The starting design was an 85-residue helical minibinder set against a type II toxin-antitoxin system PemK/MazF family toxin from Sphingomonadales. Structures and binding changes alike came from predictions of each variant's interface, not from measurement.

Target sequence: MTVFEPGAIVHAPFPHVERAVIVRRPALILATFDTQDTGIGPLAWALMITNAARPAWRGDVLIPDAESIGLLIPSKVRTAKVTTIATGDAIRIGRLDGRVWTEVRSIVLDALDIC

Starting design: MTKKKEKLVDKYAKKVAKIFLKYNKLPKVTKKSSDEFFEEEDKVDEYFYNKIGLKNPILLRLRADIAFAKMKGDKKLYKVLKKLQ

On the binder's second helix, Phe38 lay against target Phe14, Arg25 and Met48, while Glu41, Asp42 and Asp45 formed salt bridges with target Lys81. On the third helix, Arg61 and Asp65 met the target strand running from Val82 to Thr84. The fourth helix placed Val80 against target Thr38 and Leu84 against target Phe33 and Trp45.

Computed scoring placed the first mutation, R61M, below the starting design, which served as the baseline. Binder Arg61 had rested on target Val82 and Thr83. Methionine kept a long, flexible side chain but removed the charge and hydrogen-bond donors. The variant could not be placed reliably on the target, so its contacts were unknown.

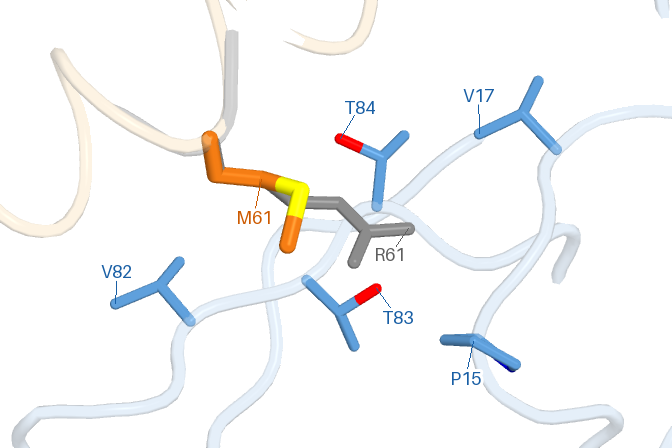
R61M, with the old side chain in gray, the new one in orange and target residues, including Val82, Thr83 and Thr84, in blue. Each close-up shows one of several predicted models, with close polar atoms joined by dashes; the text goes by what most predictions agree on, which may be fewer bonds.

The predicted affinity with D65F trailed that of the baseline. Binder Asp65 had hydrogen-bonded to target Thr84, which a phenylalanine side chain cannot do. Losing that bond may have mattered, though there was no dependable model of the complex to confirm it.

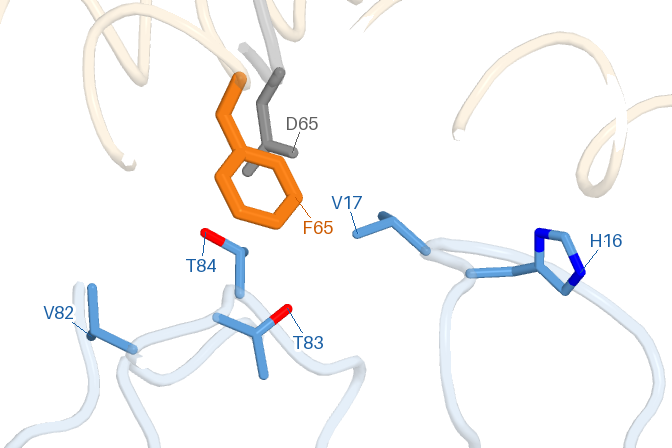
D65F beside target His16, Val17 and Val82 to Thr84.

Combining F20L, D65S and F68Y gave a predicted loss of binding. Of the three binder residues, only Asp65 had held a steady contact, with target Thr84. The binding geometry was again uncertain, and the loss could not be assigned to one mutation.

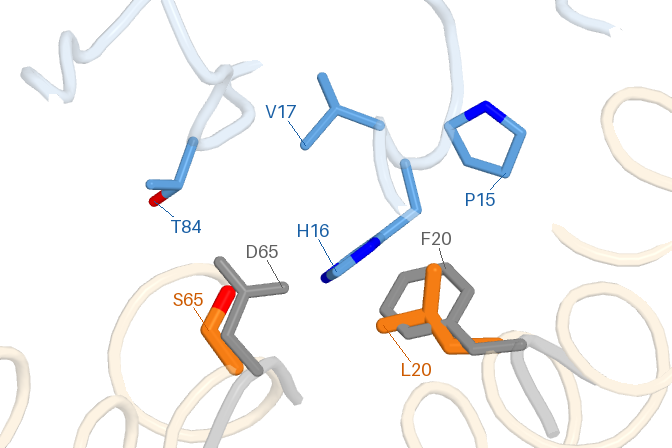
D65S and F20L with target Pro15, His16, Val17 and Thr84.

Once Y23H, F38Y and R61L were made, the modelled interaction was undermined. Binder Tyr23 had lacked a steady partner, but the other mutations added a hydroxyl to the ring facing target Phe14, Arg25 and Met48, and shortened the side chain on target Val82 and Thr83. No trustworthy arrangement emerged to show which mattered.

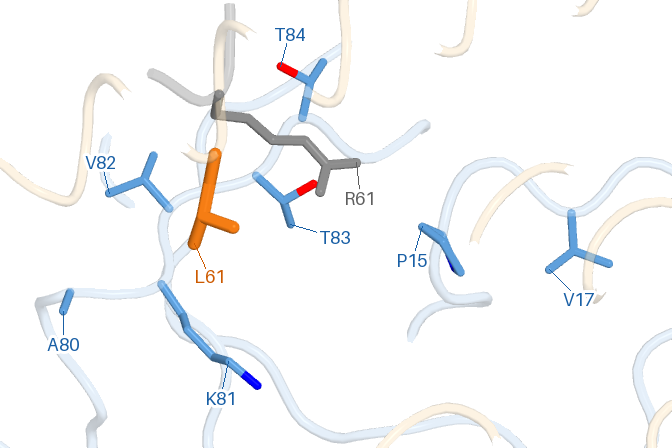
R61L near target Pro15, Val17 and Ala80 to Thr84.

The F68M variant was expected to bind less avidly than the baseline. Phe68, on the binder's third helix, had made no steady contact, and methionine only grazed target His16. The binder shifted, gaining some contacts but losing those of its Glu46 with target Trp57 and its Tyr49 with target Arg58, so the cost may have been indirect.

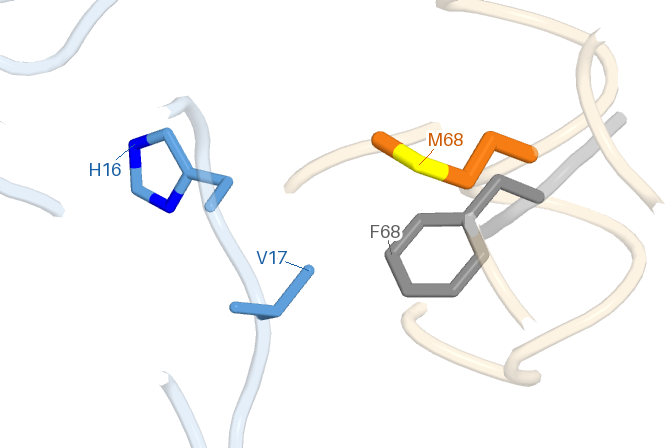
F68M beside target His16 and Val17.

Computed scoring put V80Y above the baseline. Valine had reached only target Thr38, whereas tyrosine spread across Phe33, Asp34, Thr35, Thr38 and Ile40 and hydrogen-bonded to the Asp34 backbone. A large ring with a polar tip probably suited this mix of nonpolar side chains and exposed loop backbone. Binder Leu84 loosened its hold on target Phe33 and Trp45, but V80Y was carried forward.

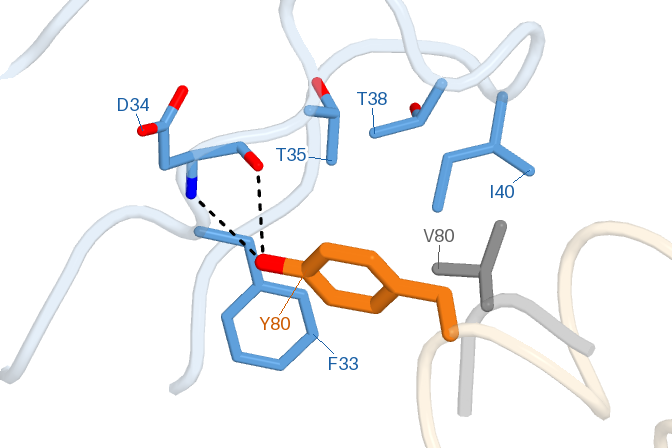
V80Y among target Phe33, Asp34, Thr35, Thr38 and Ile40.

The modelled affinity with L59H fell short of the new baseline. Neither leucine nor histidine at this third-helix position touched the target consistently, so the contacts did not explain the result.

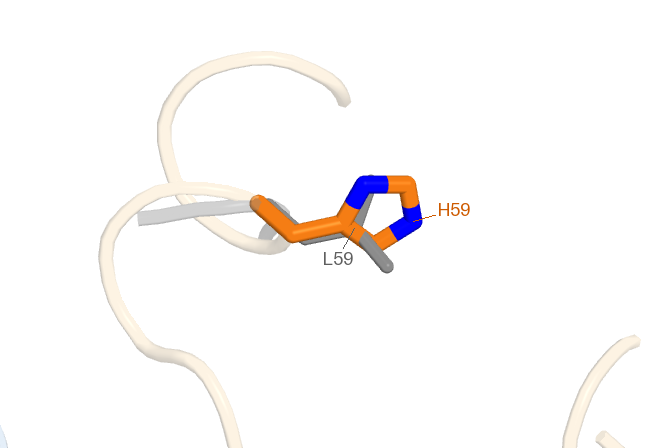
L59H, with no target residue close enough to draw.

The outcome of L84I was a predicted loss of binding. Isoleucine settled against target Trp45, which leucine had only brushed. Elsewhere, however, binder Asn24 and Ser34 lost hydrogen bonds to target Arg19 and Phe14, and binder Asn56 left target Leu112. Those losses may have outweighed the closer local fit.

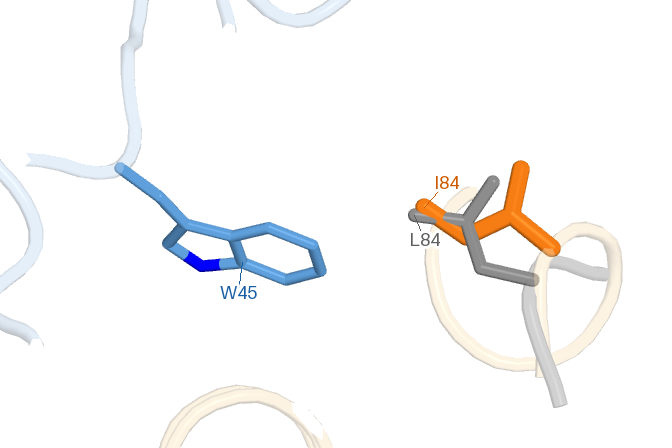
L84I next to target Trp45.

Once P57Q, R61M and L84I were made together, the modelled interaction was strengthened. Binder Gln57 kept proline's contact with target Ala80 but not Val82. Binder Met61 gave up the hydrogen bonds that arginine had by then formed with target Val82, Thr83 and Thr84, and lay against Lys81 and Val82. Binder Ile84 reached both target Phe33 and Trp45. The binder also shifted, and its Glu39 gained a salt bridge with target Arg54.

All three mutations entered the baseline. R61M and L84I had each ranked lower alone, R61M before binder Tyr80 was present. Their value therefore seemed to depend on context, and no single mutation could take the credit.

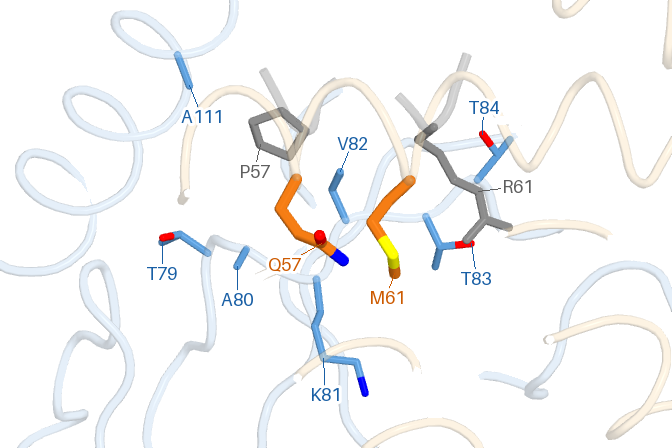
R61M and P57Q with target Thr79 to Thr84 and Ala111.

The D45S variant was predicted to bind less tightly than that baseline. Asp45, on the binder's second helix, had formed a salt bridge with target Lys81, whereas serine only leaned on target Trp57. Binder Glu41 picked up a bridge to the same lysine, but binder Glu39 lost its own to target Arg54. This basic patch apparently favored keeping the acid.

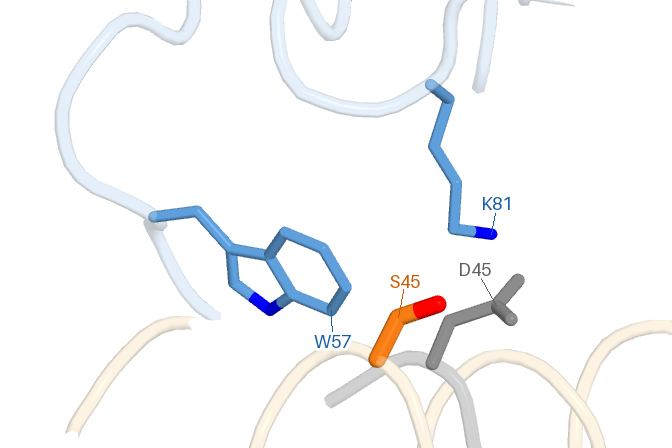
D45S beside target Trp57 and Lys81.

Computed scoring of M61L, Y80R and I84L together placed the design far below the baseline. Binder Leu61 retained methionine's contacts with target Lys81 and Val82, but binder Arg80 and Leu84 scarcely reached target Phe33 and Trp45, respectively. Losing the tyrosine's broad packing and backbone hydrogen bond was a plausible cause, although this design did not isolate it.

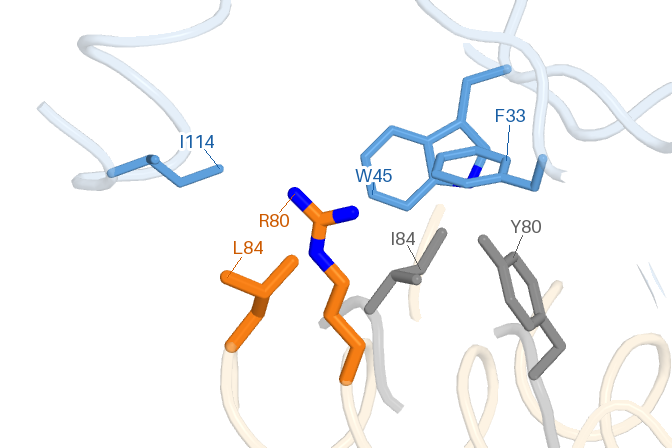
Y80R and I84L near target Phe33, Trp45 and Ile114, with the old binder laid onto the new pose.

The predicted affinity with E39K trailed that of the baseline. Binder Glu39 had paired with target Arg54, and lysine found no steady partner. Reversing the charge beside an arginine probably cost more than was recovered by a new salt bridge between binder Lys72 and target Glu18.

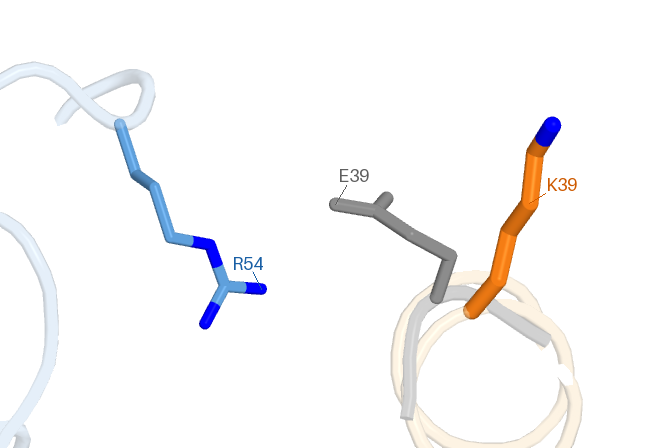
E39K with target Arg54.

The outcome of Y49L was a predicted gain in binding. Like tyrosine, leucine at this second-helix position sat against target Trp57 and Ala80, and it hydrogen-bonded to target Arg58 through its own backbone. Binder Asp42 and Asp45 also came into contact with target Trp57, suggesting that the smaller nonpolar side chain let the helix settle more snugly against the loop. Y49L joined the baseline.

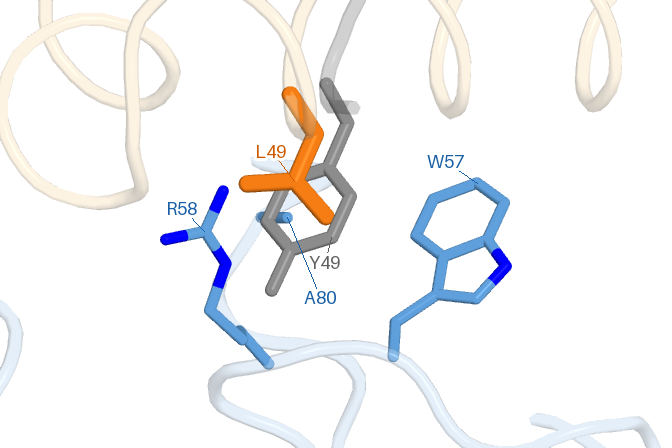
Y49L among target Trp57, Arg58 and Ala80.

With L26K made, the modelled interaction stayed about as strong as in the baseline. Neither side chain at this binder loop position had a lasting target contact, which fit the neutral result. The mutation was not kept.

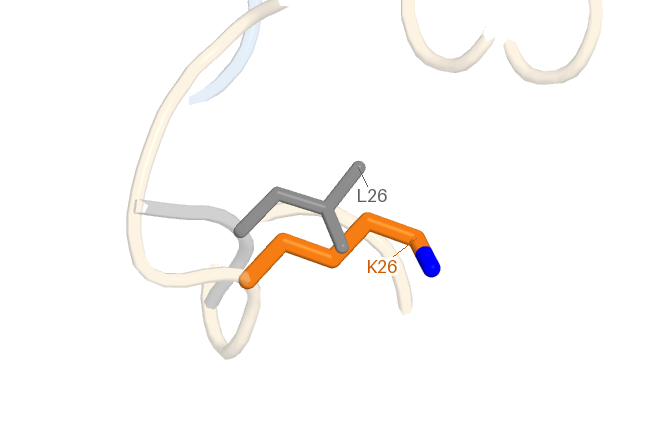
L26K, with no target residue near enough to show.

The M61F variant was expected to bind far less avidly than the baseline. Phenylalanine touched target Lys81 and Val82, as methionine had, but binder Phe20, Glu39 and Asn50 lost their respective contacts with target Arg19, Arg54 and Arg58. The rigid ring may have fitted the strand less readily than flexible methionine, disturbing the wider interface.

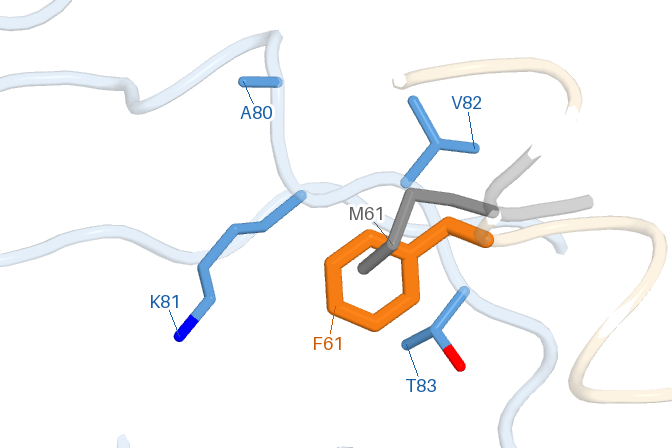
M61F beside target Ala80, Lys81, Val82 and Thr83.

Computed scoring placed Y23K below the baseline. Tyr23, on the binder's first helix, had just skimmed target Val21, and lysine made no steady contact. Binder Ser34 and Asp35 gained polar contacts with target Arg25, while binder Glu39 lost its bridge to target Arg54. These mixed changes offered no clear explanation.

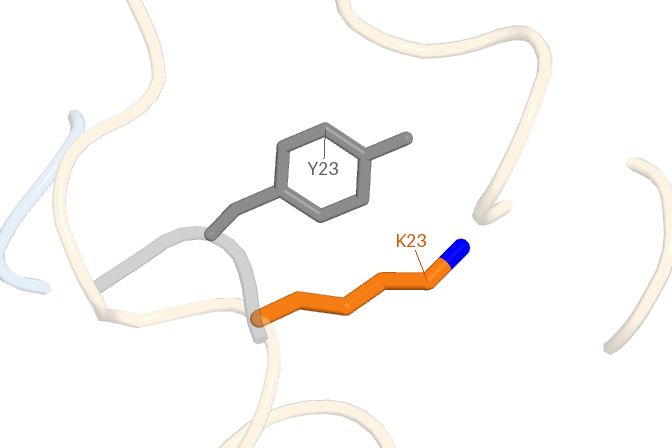
Y23K, with the old binder laid onto the new pose and no target residue close enough to draw.

The best design overall carried Y49L, P57Q, R61M, V80Y and L84I. It was predicted to bind far better than the starting design, and its interface was modelled with confidence.

Final design: MTKKKEKLVDKYAKKVAKIFLKYNKLPKVTKKSSDEFFEEEDKVDEYFLNKIGLKNQILLMLRADIAFAKMKGDKKLYKYLKKIQ

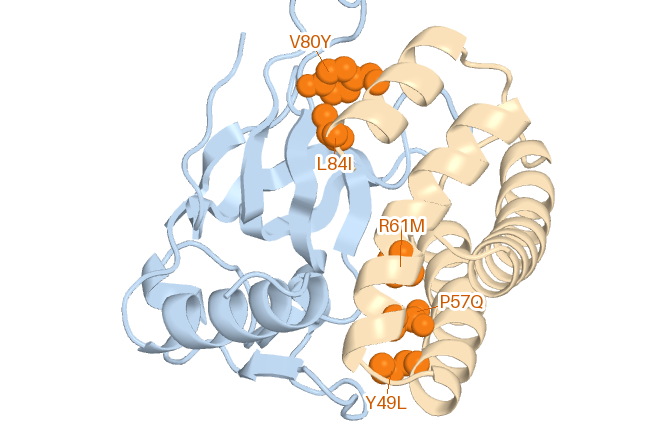
The final complex, with the target in pale blue, the binder in pale orange and side chains that differ from the start as orange spheres.

The predictions favored a binder with tyrosine at position 80, covering target Phe33 and the adjoining loop and bonding to the Asp34 backbone, and with leucine at 49 against target Trp57 and Ala80. They also favored acids at binder positions 39 and 45, which joined Asp42 in facing target Arg54 and Lys81. Methionine at 61 beside target Val82, isoleucine at 84 on target Phe33 and Trp45, and glutamine at 57 were favored as a set. Binder Phe38 against target Met48 and binder Asp65 bonded to target Thr84 remained from the start.

The changes to avoid, by the same predictions, were removing or reversing the second helix's negative charges at 39 and 45, placing phenylalanine at 61 or 65, and probably thinning the fourth helix's packing at 80 and 84. Binder positions with little direct contact were not necessarily free to vary, since single mutations at 23, 59 and 68 each lowered predicted binding.